# Fitting a minibinder to a gene transfer agent protein

The surface covered here belongs to a gene transfer agent protein from an unclassified Mesorhizobium. It is a largely nonpolar stretch of helices, bordered by a strand and several charged side chains. The binder has 64 residues, arranged as a short N-terminal loop and two helices.

Target sequence: MSDLTHIDEFFGDSVKRFDLHANGFDQLIELNEKLGEGPLVTFRRIYSGQWRVQDIREVLRLGLIGGGTTPAEAHKLMTRYFERSPLGEHAALALAVMSAAIVGRKSEEDPAPTAIEAAVVVTGGDA

Starting binder: MSRDDDSAFLRALLRKYEEEARRSHNPEARRRVRRFLRIYKFVMEVVDELDRLEEEARRRRRRR

The predicted pose of the binder on its target:
């Protein structure tokens, strides 16, 4: 109940929904086929900085489609915004998109990102 | 590369955005840093969980 498989995050000009888990795994299956790797291998490649441009592009594109963006609009968004900003920001977003699909994230009941987030997060990260 | 090198890319990016936000005094740069910190925290929590699961699986294999 508390786990979500999507990420709502700013991309291009507004907040977009990314959900690789949607539509009966259609997007995840296509991702695997396009990249030739399973989700954890792709995740680790991006996490370690050994990503190829298509690793990031396809994660974000298919995430948008799973999140409700039409395939044509997703293609336009990638052409317009993916190509116009540094790839590092997109790589970080791609990791979050995959993290939600593989492990999940907390729902809107999440108290951690509230008033104490900055102090607690730093301390908790040290643990 | 080493285990520390596995996250070196994300850490370098964080340092870059923090410097950019500080140097430019740009509200957009500050929003970028906040967004990145949120993403970074989530990703690292997932990485820590995946590392734990891999270690547990390895221990179970070794018990043979």
């Amino acid at each position: 109940m508390s786990d979500l498989t999507h990420i709502d995050e700013f991309f291009g000009d507004s907040v977009k929904r990314f959900d690789l888990h949607a539509n009966g795994f259609d997007q995840l299956i296509e991702l695997n086929e396009k990249l030739g790797e399973g989700p954890l291998v792709t995740f680790r490649r991006i996490y370690s900085g050994q990503w190829r441009v298509q690793d990031i592009r396809e994660v974000l594109r298919l995430g948008l489609i799973g999140g409700g963006t039409t395939p044509a609009e997703a293609h336009k968004l990638m052409t317009r915004y993916f190509e116009r900003s540094p790839l590092g920001e997109h790589a970080a977003l791609a990791l979050a998109v995959m993290s939600a699909a593989i492990v999940g994230r907390k729902s809107e009941e999440d108290p951690a990102p509230t008033a104490i987030e900055a102090a607690v997060v730093v301390t908790g990260g040290d643990a | 590369m080493s285990r520390d090198d596995d996250s070196a890319f994300l850490r370098a990016l964080l340092r870059k955005y923090e410097e950019e936000a500080r140097r430019s005094h740009n509200p957009e740069a500050r929003r970028r840093v906040r967004r990145f910190l949120r993403i970074y925290k989530f990703v690292m929590e997932v990485v820590d969980e995946l590392d734990r699961l891999e270690e547990e699986a390895r221990r179970r294999r070794r018990r043979r």

All the structures and binding outcomes here come from computation, and none has been measured. Each candidate carries mutations in the binder and is compared with the current lead, the best design so far.

## The binder's two helices

Problem: Briefly, what does Glu18Ile in helix 1 do to binding?

Solution: It improves predicted binding, making this the current lead. Glu18 has no steady contact, whereas isoleucine packs against target Val120, a natural nonpolar partner. The pose also shifts, bringing binder Leu50 onto target Phe43 and binder Asp51 into a salt bridge with target Arg44, so the benefit may not be local.

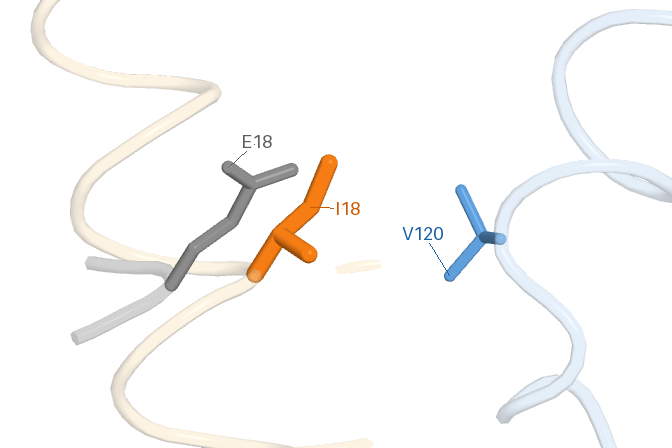
Glu18Ile beside target Val120, with the old side chain gray, the new one orange and target residues blue. Dashes in these pictures mark polar contacts in a single prediction; the text goes by what most predictions agree on, which may be fewer bonds.

Problem: Does Arg34Gln in helix 2 help or hurt?

Solution: Neither, by prediction, so the lead stands. Neither side chain holds a steady contact, which suggests the charge matters little.

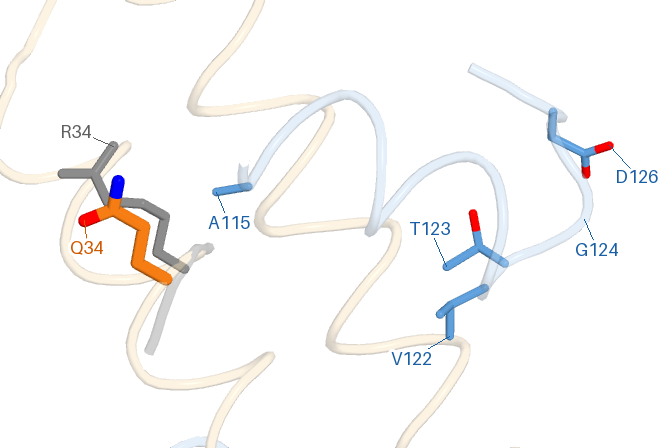
Arg34Gln with target Ala115, Val122, Thr123 and Asp126.

Problem: Compared with the current lead, does Tyr17His with Val43Trp bind better?

Solution: No, predicted binding declines sharply, and both are dropped. In the lead, Tyr17 only grazes target Glu89, while Val43 nestles against target Leu95 and Ala96. The candidate cannot be placed with confidence. Tryptophan may be too bulky for that spot, but the histidine could also contribute.

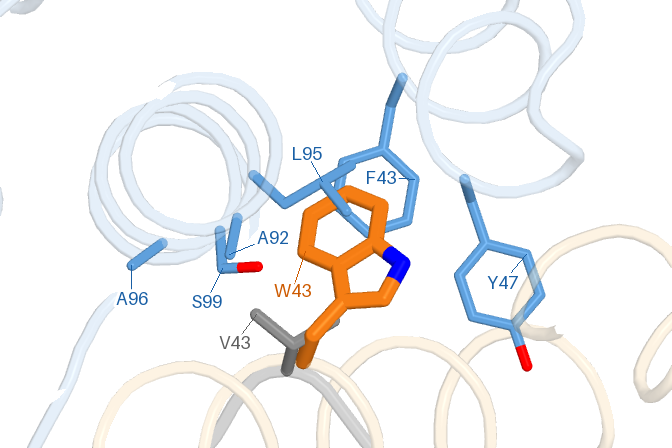
Val43Trp laid onto the lead's pose, with target Phe43, Tyr47, Leu95 and Ala96.

Problem: How does Arg22Glu with Lys41Arg change affinity?

Solution: Predicted affinity is about unchanged, and neither is kept. Position 22 gives up a faint touch on target Val120, and position 41, previously unengaged, brushes target Pro111. Both contacts look marginal.

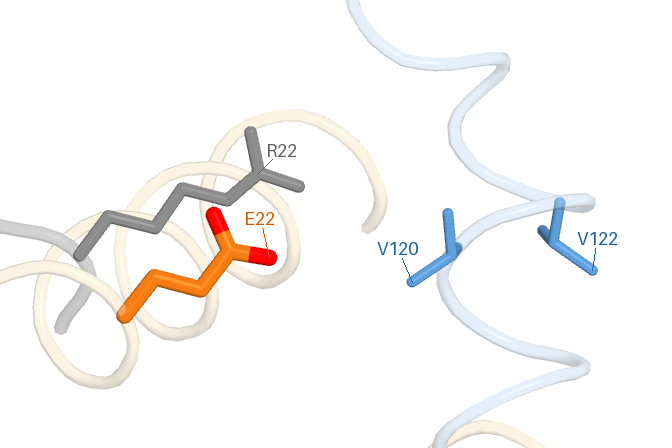
Arg22Glu near target Val120 and Val122.

## Around the target's Tyr47 and acidic edge

Problem: Is Asp6Gly with Arg35Lys worth synthesizing for tighter binding?

Solution: Likely yes: predicted binding improves, and this becomes the current lead. In helix 2, Lys35 preserves arginine's packing on target Glu9 and salt bridge to Glu89, but trades packing on target Phe10 for a hydrogen bond to its backbone.

In the loop, Gly6 largely gives up aspartate's contact with target Tyr47, while binder Arg3 and Ser7 gain backbone hydrogen bonds to that tyrosine. Glycine's flexibility may let the loop settle, though either mutation could drive the gain.

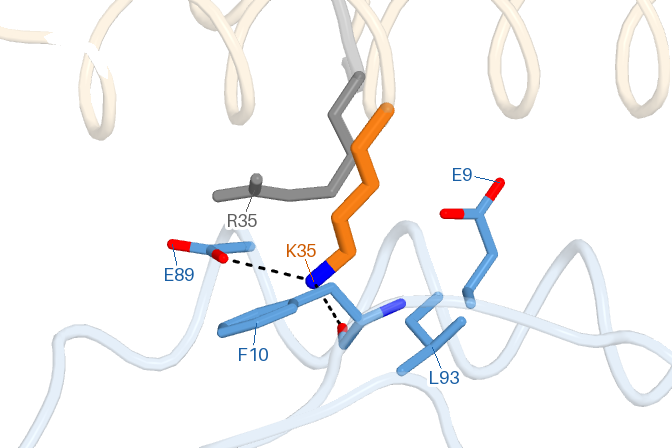
Arg35Lys with target Glu9, Phe10, Glu89 and Leu93.

Problem: Briefly, what does Arg30Ile in helix 2 mean for binding?

Solution: It impairs predicted binding and is dropped. Arginine skims target Ile116, isoleucine finds no steady partner, and binder Leu10 loses target Leu95. These small changes do not clearly explain the decline.

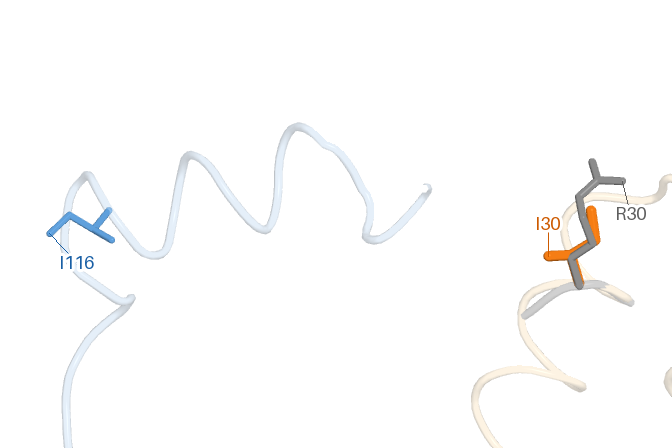
Arg30Ile near target Ile116.

Problem: Does Arg34Leu help or hurt?

Solution: Neither, in the model, and Arg34 stays. Leucine packs on target Pro113, where arginine has no steady contact. With glutamine also neutral, this position seems tolerant.

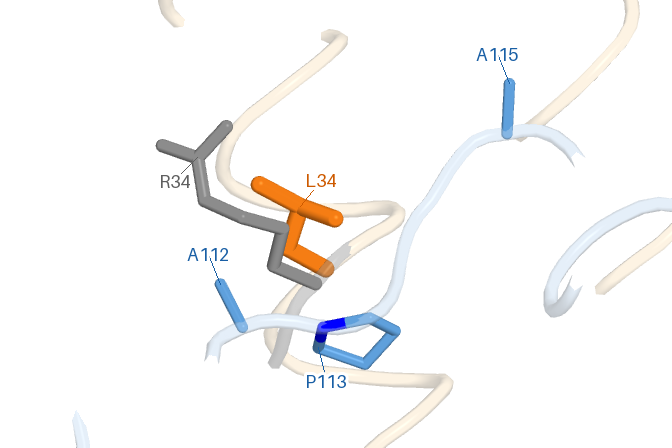
Arg34Leu with target Ala112, Pro113 and Ala115.

Problem: Does Arg3Leu with Gly6Tyr improve on the current lead?

Solution: No, computed binding falls steeply, so the lead holds. Leu3 packs on target Tyr47 in place of a backbone hydrogen bond, and Tyr6 reaches target Gly49. Binder Ser7 loses its hydrogen bond too, and Met1 leaves target Arg44. The new side chains may disturb the loop's fit, though their effects cannot be separated.

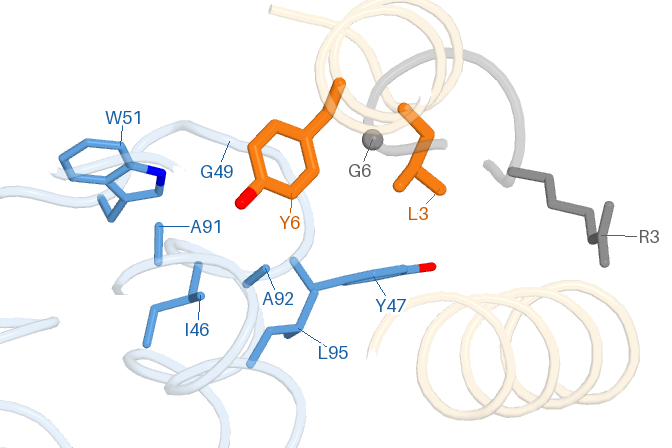
Gly6Tyr and Arg3Leu with target Tyr47, Gly49 and Trp51.

Problem: How does Phe9Ile in helix 1 change affinity?

Solution: It probably lowers it, by the model's estimate, and Phe9 stays. The ring lies against target Gly88, while isoleucine makes no steady contact. Glycine leaves the backbone exposed, and a shorter, branched side chain may fail to reach it.

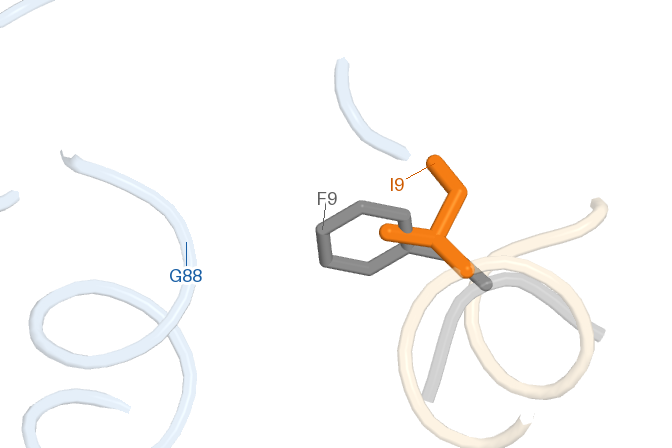
Phe9Ile beside target Gly88.

## The ends of the binder

Problem: Is Leu50Ile, far along helix 2, worth making for tighter binding?

Solution: Probably not; predicted binding is level, and the lead stands. Both isomers pack on target Phe43 and Val103, so this greasy patch appears to accept either shape.

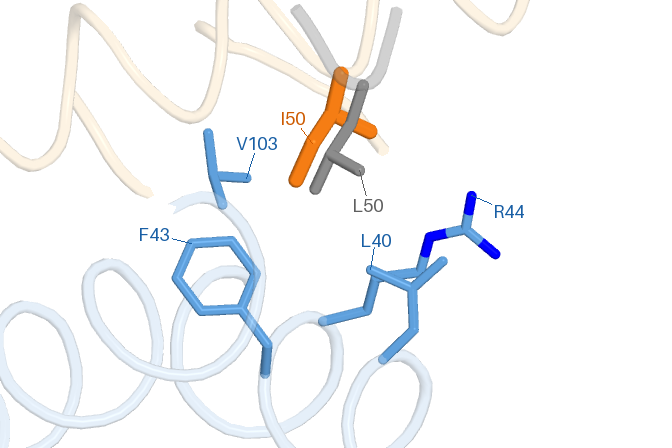
Leu50Ile with target Leu40, Phe43, Arg44 and Val103.

Problem: Briefly, how does Ser2His affect binding?

Solution: It improves modelled binding and becomes the current lead. Histidine, like serine, only grazes target Tyr47, but binder Asp5 and Leu10 now pack on that tyrosine. The effect may be indirect, acting through the loop's shape.

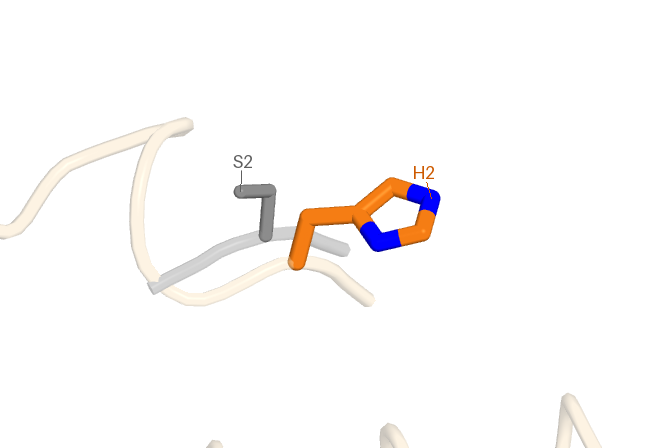
Ser2His, with no target residue close enough to draw.

Problem: Does Met1Phe with Val46Ala help or hurt?

Solution: It hurts predicted binding, and both are dropped. Like methionine, Phe1 contacts target Phe43 and Arg44, but it exchanges Tyr47 for Leu40. Ala46 retains valine's partners, target Ser99 and Val103. Binder Leu10 and Leu13 lose packing, so helix 1 may sit less well, though neither mutation is tested alone.

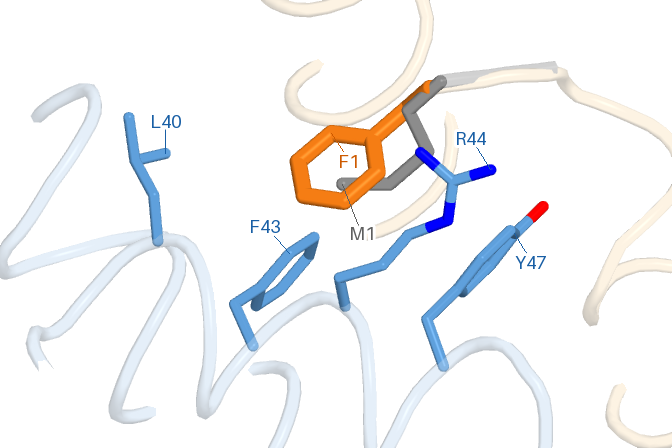
Met1Phe with target Leu40, Phe43, Arg44 and Tyr47.

Problem: Against the current lead, does Ile18Thr with Glu54Pro bind better?

Solution: No, predicted binding is far weaker, and the lead is unchanged. Ile18 has no steady contact in this lead, and threonine makes none either. Pro54 removes glutamate's salt bridge to target Arg44 and may distort helix 2, since proline cannot donate a backbone hydrogen bond. That makes it the likelier culprit, without proving it.

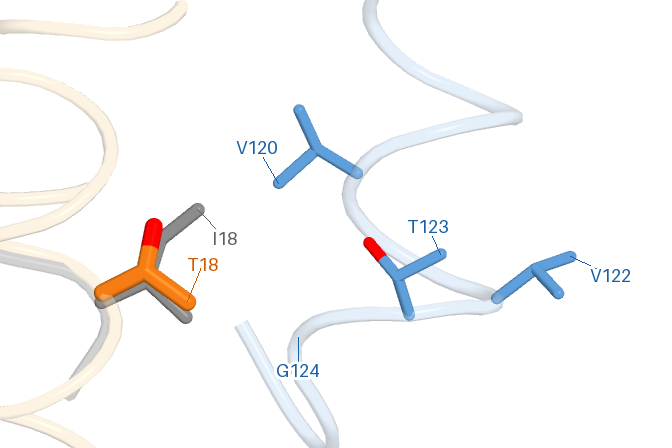
Ile18Thr with target Val120, Val122, Thr123 and Gly124.

Problem: How does Asp5Glu change affinity?

Solution: It lowers predicted affinity, so Asp5 stays. Aspartate packs on target Tyr47, whereas the longer glutamate merely brushes target Ser48. Binder Leu10 also loses the tyrosine. With charge conserved, length seems to be the issue.

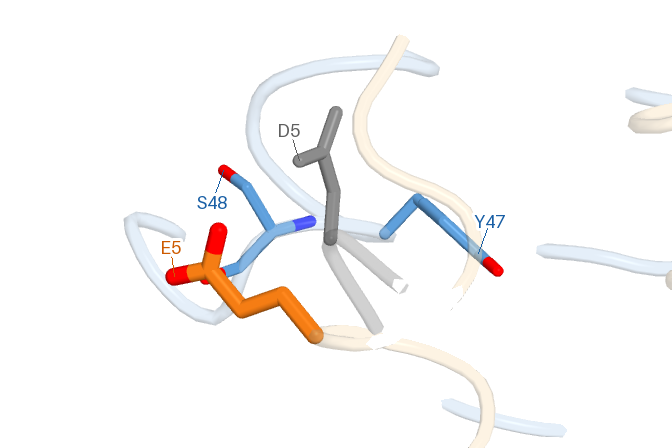
Asp5Glu with target Tyr47 and Ser48.

## The middle of helix 2

Problem: Is Lys41Arg with Phe42Thr worth synthesizing for tighter binding?

Solution: No, it is predicted to bind worse and is set aside. Unlike lysine, Arg41 forms salt bridges with target Asp110 and Glu117. However, Phe42 spans target Ile7, Ala96, Ser99, Ala100, Gly104 and Arg105, and threonine retains only Ala96. The lost packing plausibly outweighs the new charge pairs.

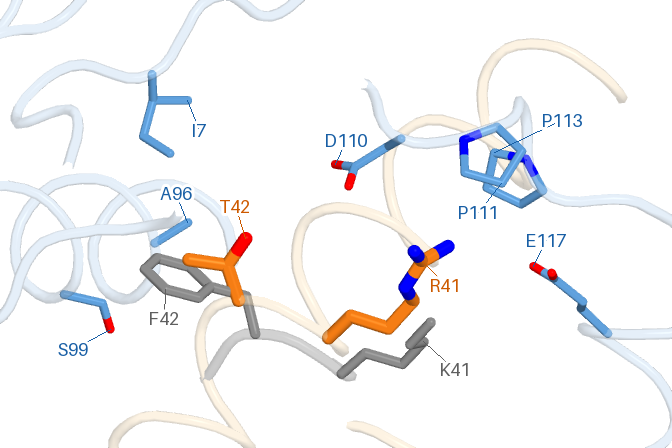
Phe42Thr and Lys41Arg with target Ile7, Ala96, Ser99, Asp110 and Glu117.

Problem: Briefly, what does Ser7Glu with Val46Ala do to binding?

Solution: Little is predicted to change, and neither is kept. Glu7 preserves the backbone hydrogen bond to target Tyr47, and Ala46 still meets target Ser99 and Val103, while helix 1 trades some contacts for others. This hints that Met1Phe caused the earlier decline, unless Glu7 is compensating here.

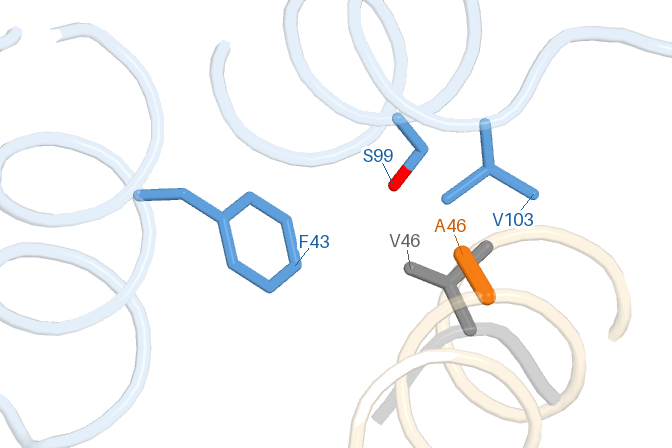
Val46Ala with target Phe43, Ser99 and Val103.

Problem: Does Lys41Arg alone help or hurt?

Solution: Neither, as computed, so Lys41 stays. Lysine has no steady partner, and arginine only skims target Pro111, Thr114 and Glu117. Its neutrality points to Phe42Thr as the damaging half of that pair.

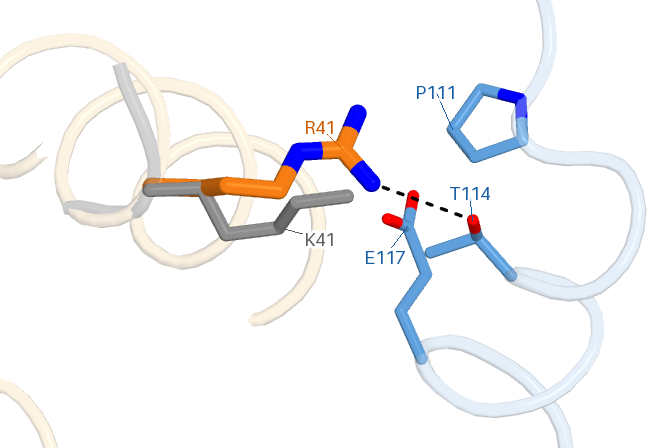
Lys41Arg with target Pro111, Thr114 and Glu117.

Problem: Does Glu49Ile bind better than the current lead?

Solution: No, predicted binding is on a par, and the lead stands. Glutamate has no steady contact, and isoleucine just brushes target Val103, apparently too lightly to matter.

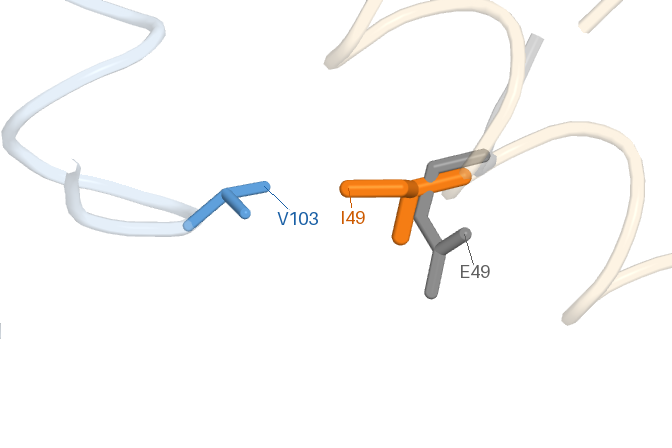
Glu49Ile beside target Val103.

## The whole interface

The best design carries Ser2His, Asp6Gly, Glu18Ile and Arg35Lys. It is predicted to bind far better than the start, with a confidently modelled interface.

Final binder: MHRDDGSAFLRALLRKYIEEARRSHNPEARRRVRKFLRIYKFVMEVVDELDRLEEEARRRRRRR

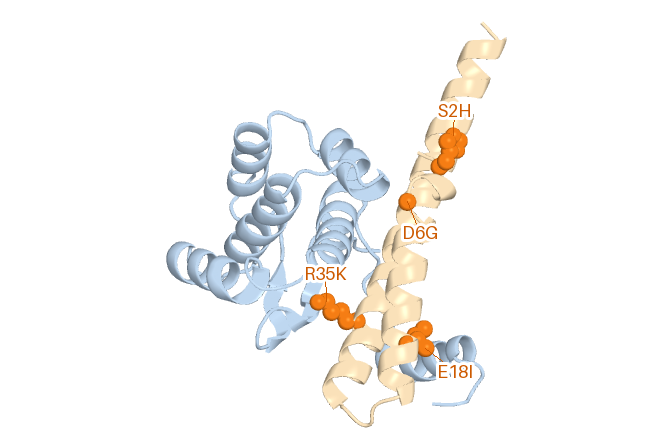
The final complex, with the target pale blue, the binder pale orange and side chains that differ from the start as orange spheres.

The predictions favor a nonpolar face on helix 2, with a large aromatic at binder position 42. Binder Phe36, Ile39, Val43, Val46, Val47 and Leu50 complete that face, covering target Phe43, Tyr47 and the helix from Ala92 to Val103. In helix 1, Leu10 joins this packing, and phenylalanine is preferred to isoleucine at position 9. Isoleucine beats glutamate at position 18, although its contact does not persist.

Around target Tyr47, the favored loop has Met1, His2, a short Asp5 and a flexible Gly6, with backbone hydrogen bonds from binder positions 3 and 7. At the edges, complementary charges pair up: binder Lys35 with target Glu89, binder Arg38 with target Glu9, binder Arg22 with target Asp126, and binder Glu54 with target Arg44.

The predictions argue against shrinking Phe42, lengthening Asp5 or putting isoleucine at position 30. On the weaker evidence of paired mutations, they also discourage tryptophan at 43, proline at 54 and aromatic rings at 1 or 6. The substitutions tried at binder positions 34, 41 and 49 add at most peripheral contacts, with no predicted gain.